Nanobody substitutions against a helix-turn-helix protein

The target is a helix-turn-helix domain-containing protein from Alphaproteobacteria.

Target sequence: MQSANDNIIEGDLLVGAKAIARFLGITQRQAYRLTTDRIIPSMKLGGTVAARRSSLVRWMSEAEAQAARAA

Starting nanobody, numbered sequentially along the chain: EVQLLESGGGLVQPGGSLRLSCAASGFTISDIYISWVRQAPGKGPEWVSGIAGPGGLTYYADSVKGRFTISRDNSKNTLYLQMNSLRAEDTAVYYCARLNGRDPYSGSLYRGQGTLVTVSS

Predicted structure:
């Protein structure tokens, strides 16, 4: 059952730079660079990059805080 | 060009409700993760809620779970935040935000001007 928000930490894996790029609203090349430069929380599954949606949400919330300080 | 326009803020008593809207242009809201962030006077920004993916998976900060509901209307390219059981600590300027596709490496974000929510007895 996926109707409750309490399930956001399970089954939310994005596999491949294309999936990550779509989630973030960027190009595949940009997503791949974010993973290889270790800018976003990610992992390798064999030869493929992957990331959890919940981890990217947390990363974006921290980026939002940093942008406000720079303002 | 990417634009985000928040509306629906106002003055409300504790326990009251408000529904915020975020009209998006320059991108398709249903394709990406988009979030609500708030900034109380004198405080740093605080992530509130987000929605993403074809299934519309939703995410909430612990401080708002059970009280706030994020949703979207894809035909109007508009994001919503239904806020119930409002408390004084919910007083803030509310923004919708997405990752800036021109400079994602710095964590740069697009956000609108914001809409003020004041919860006061």
């Amino acid at each position: 059952m996926q109707s409750a928000n309490d399930n956001i930490i399970e089954g939310d894996l994005l596999v491949g730079a294309k999936a990550i790029a779509r989630f973030l609203g960027i190009t595949q090349r940009q997503a791949y660079r974010l993973t290889t430069d270790r800018i976003i929380p990610s992992m390798k599954l064999g030869g493929t990059v992957a990331a959890r949606r919940s981890s990217l949400v947390r990363w974006m919330s921290e980026a939002e805080a940093q942008a406000a300080r720079a303002a | 060009e990417v634009q985000l326009l928040e509306s629906g803020g106002g003055l409300v008593q504790p326990g009251g409700s408000l529904r915020l809207s975020c009209a998006a242009s320059g991108f398709t809201i249903s394709d990406i993760y988009i979030s609500w962030v708030r900034q109380a006077p004198g405080k740093g920004p605080e992530w509130v809620s987000g929605i993403a993916g074809p299934g519309g998976l939703t995410y909430y900060a612990d401080s708002v779970k059970g009280r706030f509901t994020i949703s979207r209307d894809n035909s109007k390219n508009t994001l919503y935040l239904q806020m119930n059981s409002l408390r004084a600590e919910d007083t803030a300027v509310y923004y919708c935000a997405r990752l800036n596709g021109r400079d994602p490496y710095s964590g740069s974000l697009y956000r609108g001007q914001g809409t003020l929510v004041t919860v006061s007895s």

All structures and outcomes here are predictions from a structural model, and none has been verified by measurement.

Candidate 1 is Y33N, in the binder's CDR1. Predicted binding verdict: worsened. The substitution trades a large aromatic ring for a short polar amide. Neither this variant nor the starting nanobody can be placed reliably on the target, so no contacts explain the difference. The starting nanobody remains the parent sequence.

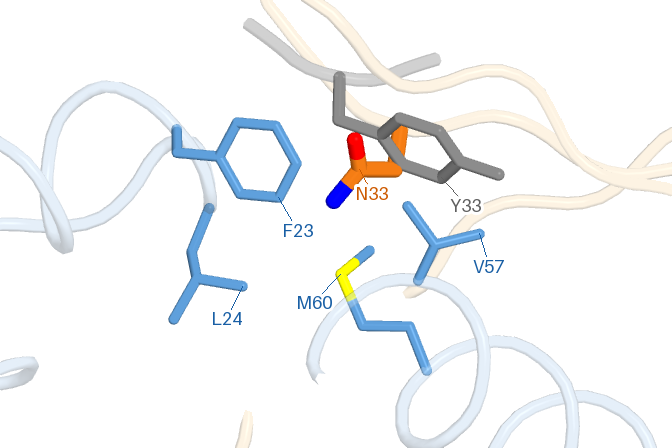
Y33N, with the old side chain in gray, the new one in orange, and target Phe23, Leu24, Val57 and Met60 in blue. These views use one predicted model apiece and draw its polar contacts as dashes; only those that persist from model to model count as bonds in the text.

Candidate 2 is L109F, in CDR3. Its modelled effect against the target is favorable. The nanobody now takes a defined position, with Phe109 lying against target helix residues Met60, Ala63 and Glu64. The broader ring may help seat the loop, although there are no dependable Leu109 contacts to compare in this background. L109F enters the parent sequence.

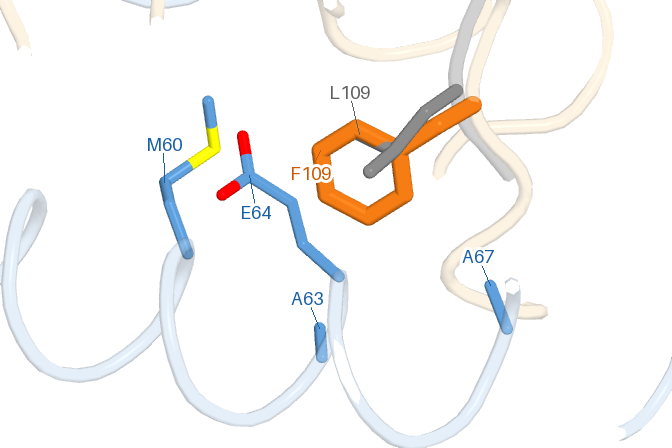
L109F beside target Met60, Ala63, Glu64 and Ala67.

Candidate 3 combines G101T and Y105M in CDR3, a pair predicted to be strongly unfavorable for binding. In the parent sequence, the Gly101 backbone hydrogen-bonds to target Gln30, and Tyr105 rests on target Gln30, Arg33 and Leu34. The variant has no reliable placement. Branched threonine may restrict the loop, or methionine may be a poor replacement for the flat ring, but the effects cannot be separated. Neither substitution is kept.

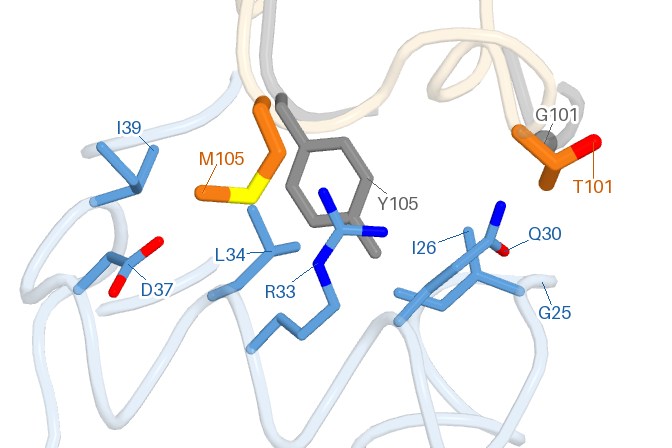
G101T and Y105M with target residues including Ile26, Gln30, Arg33 and Leu34.

Candidate 4, the Y59M variant, is predicted to bind far less strongly. Binder Tyr59, in CDR2, sits against target Val57, and with methionine there the complex becomes uncertain. Methionine is hydrophobic but flexible, which suggests that nonpolar character alone is not enough at this position. Tyr59 stays.

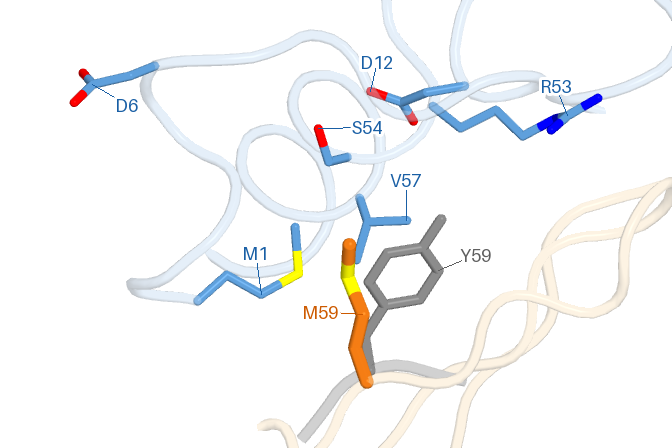
Y59M with target residues including Asp12, Arg53, Ser54 and Val57.

Candidate 5, the sequence containing Y59N, is expected to bind the target much more loosely. The ring that meets target Val57 is again removed, and again no clear arrangement emerges. Since neither a small polar side chain nor a flexible nonpolar one replaces it, the shape and area of tyrosine probably matter. The parent sequence is unchanged.

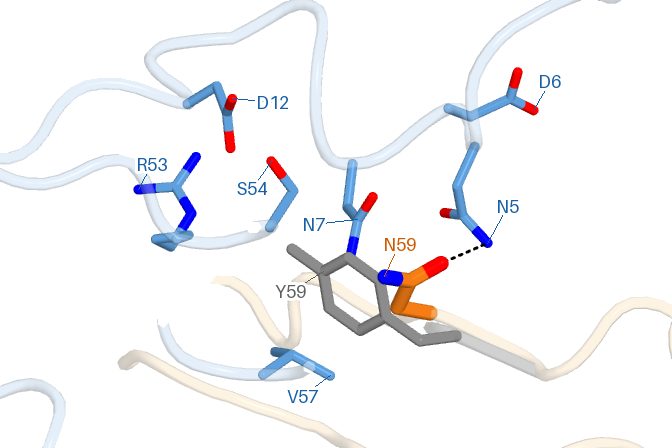
Y59N with target residues including Asp12, Arg53, Ser54 and Val57.

Candidate 6 pairs A52G in CDR2 with L99P in CDR3. Predicted binding verdict: greatly worsened. In the parent sequence, Ala52 touches target Phe23, while Leu99 reaches a hydrophobic patch formed by target Leu24, Trp59 and Met60. The variant cannot be positioned with confidence. Proline would shorten that reach and constrain the backbone, but this candidate alone cannot assign the loss to either substitution. The pair is dropped.

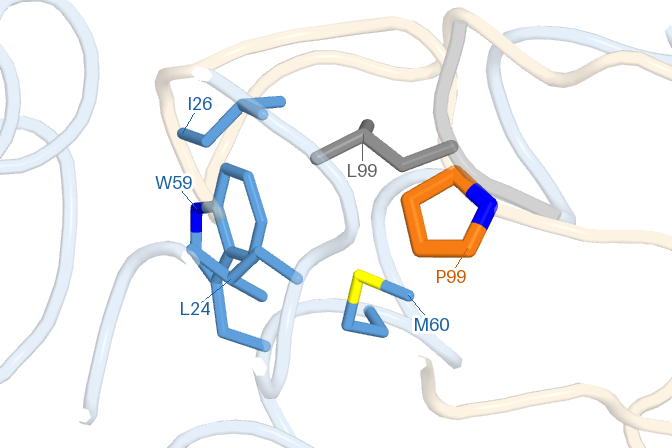
L99P laid onto the parent sequence's pose, with target Leu24, Ile26, Trp59 and Met60.

Candidate 7 is F109H. Its computed effect against the target is unfavorable. Binder Phe109 covers target Met60, Ala63 and Glu64, whereas the histidine variant has no dependable contacts. Histidine keeps a ring but is smaller and more polar, so this surface seems to prefer hydrophobicity over aromaticity as such. Phe109 stays.

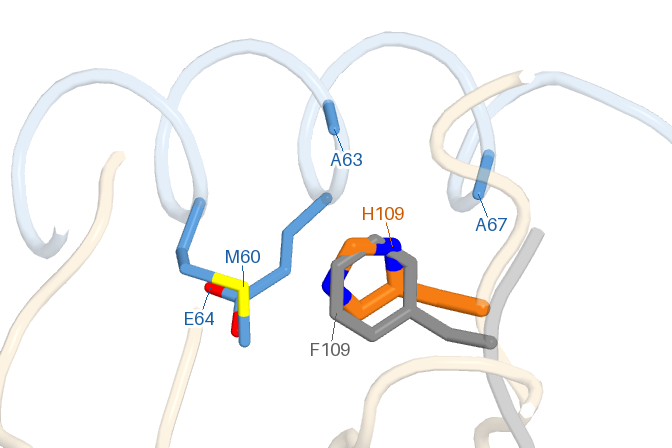
F109H beside target Met60, Ala63, Glu64 and Ala67.

Candidate 8 is A52G alone, which is predicted to be favorable for binding. Without its methyl group, binder residue 52 only grazes target Phe23. Elsewhere, binder Asp31 gains contact with target Arg22 and binder Leu57 with target Arg53, while binder Ile32 leaves target Leu24. The extra room or flexibility may let CDR1 and CDR2 settle differently. The result also points to L99P as the likely source of the loss in candidate 6. A52G joins L109F in the parent sequence.

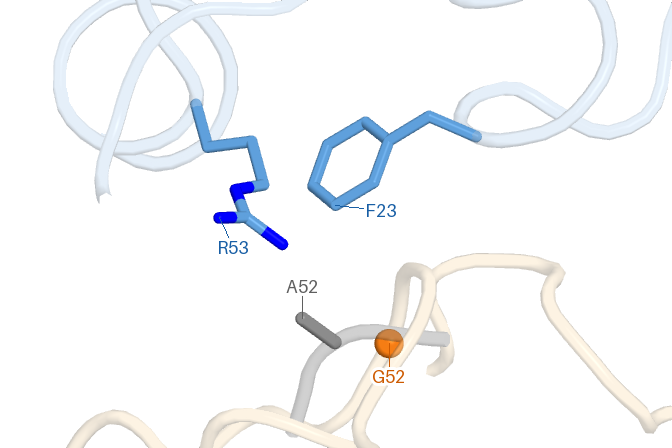
A52G with target Phe23 and Arg53.

Candidate 9, the L57T variant, is predicted to bind about as strongly as the parent sequence. In CDR2, Leu57 leans on target Arg53, and Thr57 hydrogen-bonds to it instead. Arginine offers both an aliphatic stem and a polar tip, so one kind of contact plausibly compensates for the other. Leu57 is retained.

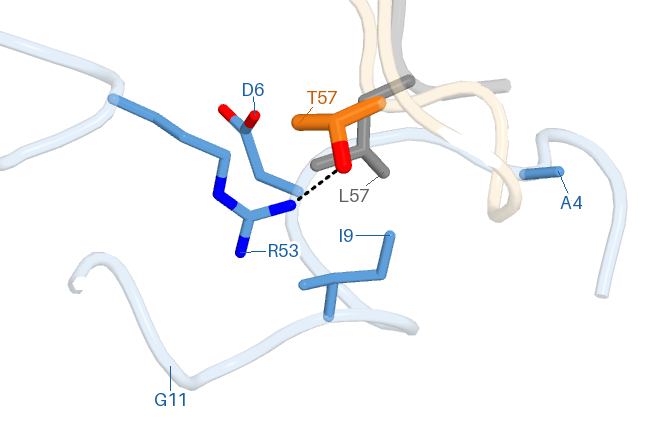
L57T with target residues including Ile9 and Arg53.

Candidate 10, the sequence containing G101D and F109L, is expected to bind the target more tightly. Binder Asp101 keeps glycine's backbone hydrogen bond to target Gln30 and adds contact with target Ile26. Leu109, the starting residue restored, still meets target Met60 and Glu64 but not Ala63. Binder Leu99 picks up contact with target Met60, which had lapsed in the parent sequence, while binder Asp31 loses its packing and salt bridge with target Arg22.

The added Ile26 contact is a plausible contributor, but neither substitution is tested alone in this background. Phenylalanine at 109, helpful earlier, is evidently not required here. Both substitutions are carried forward.

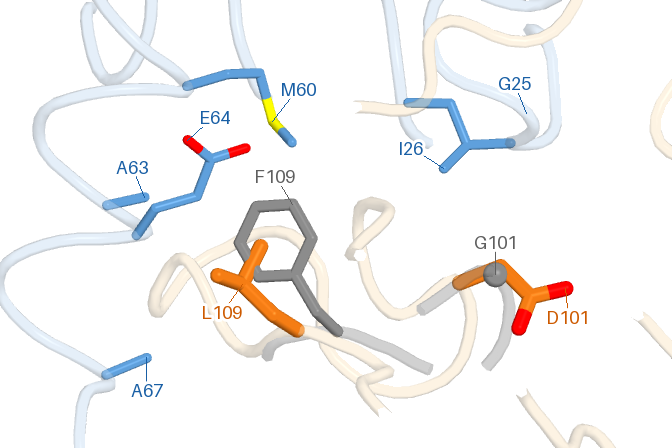
G101D and F109L with target residues including Ile26, Met60, Ala63 and Glu64.

Candidate 11 combines Y33F and Y105M. Predicted binding verdict: greatly worsened. Like tyrosine, Phe33 forms a backbone-to-backbone hydrogen bond with target Phe23 and lies against target Phe23, Val57 and Met60. Met105 keeps target Arg33, Leu34 and Ile39 but exchanges Gln30 for Asp37. Binder Ser35 loses its hydrogen bond to target Glu64, and binder Val37 also leaves that residue. New contacts from binder Asp31, Pro45 and Tyr59 apparently do not compensate. Y105M appears in another large loss, but without being isolated, so the missing hydroxyl at 33 may also matter. Neither is kept.

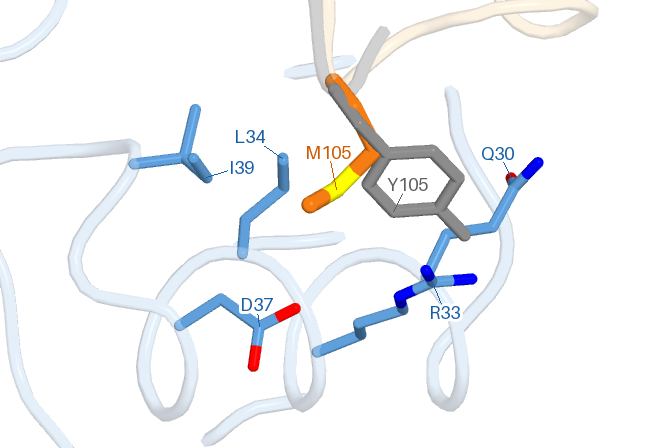
Y105M with target Gln30, Arg33, Leu34, Asp37 and Ile39.

Candidate 12 is P104Y, in CDR3. Its modelled effect against the target is unfavorable. Tyr104 retains proline's contacts with target Ile26 and Gln30 and adds Leu34, while binder Tyr105 gains a hydrogen bond to target Asp37. However, binder Ser35, Tyr59 and Asp101 lose their interactions with target Glu64, Val57 and Ile26, respectively. Compact, rigid proline may hold the loop in a shape that suits the rest of the interface. Pro104 stays.

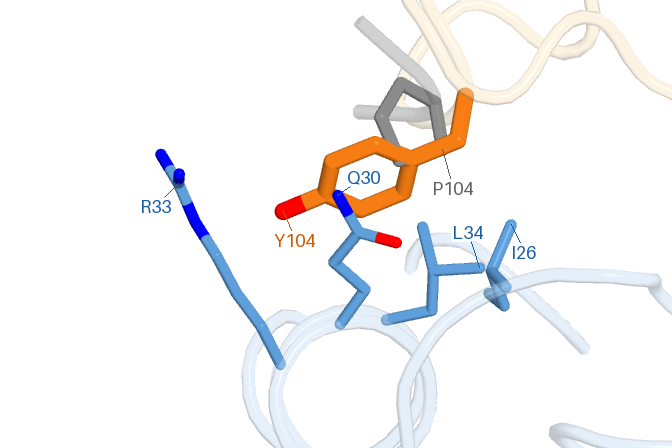
P104Y with target Ile26, Gln30, Arg33 and Leu34.

Candidate 13 combines I32N in CDR1 and T58Y in CDR2, a pair predicted to be strongly unfavorable for binding. In the parent sequence, Ile32 rests on target Gly25, and Thr58 makes no consistent contact. The variant's position on the target is unresolved. Either added polarity at 32 or added bulk at 58 could be responsible, and both substitutions are dropped.

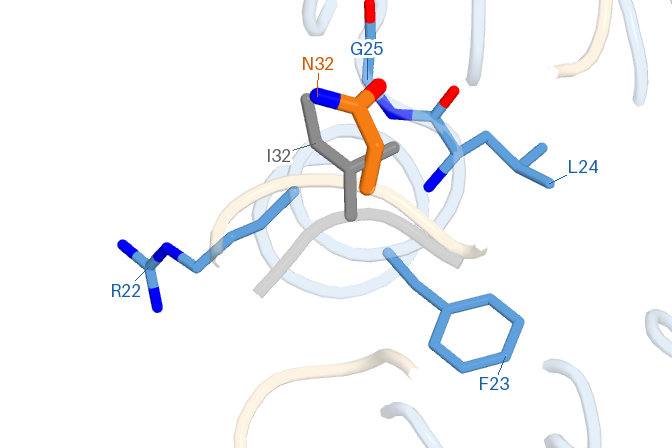
I32N laid onto the parent sequence's pose, with target Arg22, Phe23, Leu24 and Gly25.

Candidate 14, the D101E variant, is predicted to bind less strongly. Glu101 preserves the backbone hydrogen bond to target Gln30 but loses aspartate's contact with target Ile26. The bond from binder Ser35 to target Glu64 also goes, although binder Asp31, Pro45 and Pro54 gain contacts. With the charge unchanged, the extra methylene seems to be a poorer fit beside the target loop. Asp101 stays.

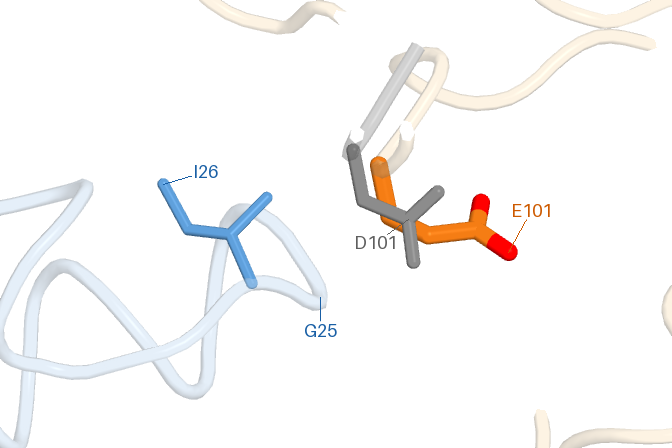
D101E beside target Gly25 and Ile26.

Candidate 15, the sequence containing Y33M, is expected to bind the target much more loosely. Met33 keeps the backbone bond to target Phe23 and still touches target Phe23, Val57 and Met60, so the local contacts do not explain the loss. Farther away, binder Ser35 and Val37 leave target Glu64 and binder Asp101 leaves target Ile26, while binder Ile32, Pro45 and Tyr59 gain contacts. Tyrosine may help set how the whole nanobody sits. Tyr33 stays.

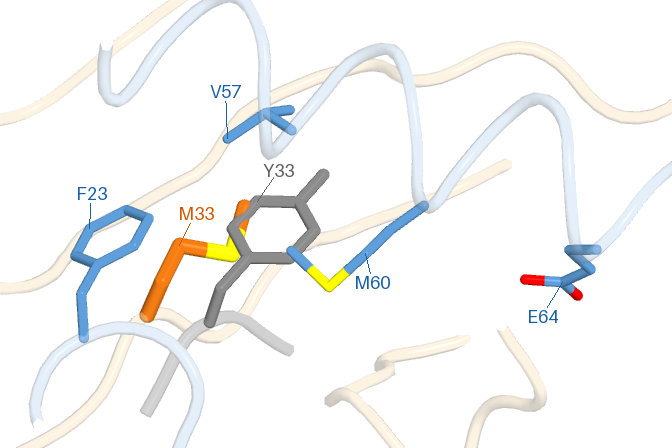
Y33M with target Phe23, Val57, Met60 and Glu64.

Candidate 16 is L109A. Predicted binding verdict: worsened. Leucine reaches target Met60 and Glu64, whereas alanine only brushes Glu64. Binder Asp101 also loses target Ile26, and a restored salt bridge from binder Asp31 to target Arg22 does not make up the difference. Together with the histidine result, this suggests that position 109 needs a sizeable hydrophobic side chain. Leu109 stays.

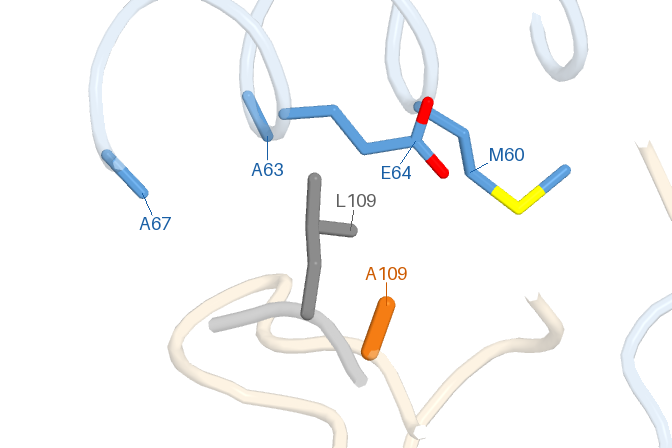
L109A beside target Met60, Ala63, Glu64 and Ala67.

Candidate 17 is I32N alone. Its computed effect against the target is strongly unfavorable. Asn32 keeps isoleucine's contact with target Gly25 and adds a hydrogen bond to the backbone of target Arg22. Yet binder Leu99 and Leu109 both lose target Met60, and binder Pro104 loses target Gln30. Isoleucine may support the loop arrangement that brings CDR3 onto the target. I32N alone could thus account for the loss in candidate 13, leaving the effect of T58Y unknown. Ile32 stays.

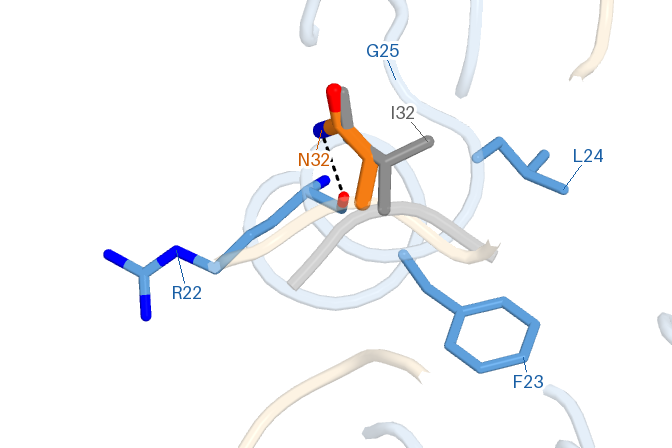
I32N with target Arg22, Phe23, Leu24 and Gly25.

The best design overall is candidate 10. It differs from the start only by A52G and G101D, since position 109 returns to leucine. It is predicted to be far better than the starting nanobody, with moderate confidence in its modelled interface.

Final sequence: EVQLLESGGGLVQPGGSLRLSCAASGFTISDIYISWVRQAPGKGPEWVSGIGGPGGLTYYADSVKGRFTISRDNSKNTLYLQMNSLRAEDTAVYYCARLNDRDPYSGSLYRGQGTLVTVSS

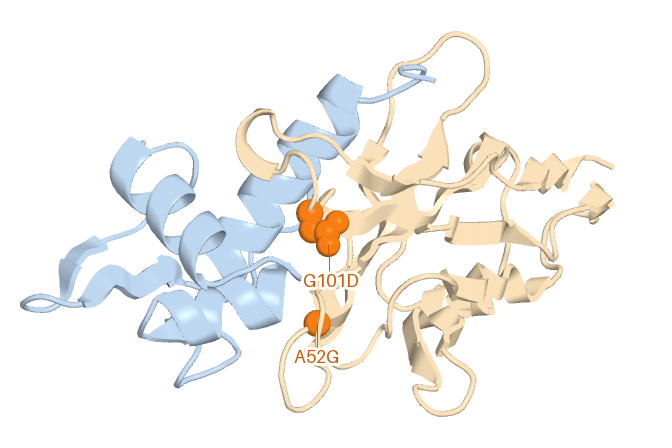
The whole final complex, with the target in pale blue, the binder in pale orange, and side chains that differ from the start as orange spheres.

The predictions favor a binder that covers the target's hydrophobic surface around Phe23, Leu24, Val57, Trp59 and Met60. On the binder, that means tyrosine at 33 and 59, leucine at 99, and a substantial nonpolar residue such as leucine or phenylalanine at 109. Binder Ser35 adds a hydrogen bond to target Glu64, and the framework residues Val37, Pro45 and Trp47 extend the contact along the same target helix.

Along the target stretch from Gly25 to Ile39, the favored binder residues are isoleucine at 32, aspartate at 101, proline at 104 and probably tyrosine at 105, with binder Arg98 hydrogen-bonding to the backbone of target Gly25. In CDR2, glycine is preferred to alanine at 52, and position 57 accepts leucine or threonine.

The predictions argue against asparagine at binder position 32, methionine or asparagine at 33 and 59, glutamate at 101, tyrosine at 104, alanine or histidine at 109, and probably proline at 99. They also disfavor gaining a local hydrogen bond or a larger contact at the cost of established packing elsewhere in the interface.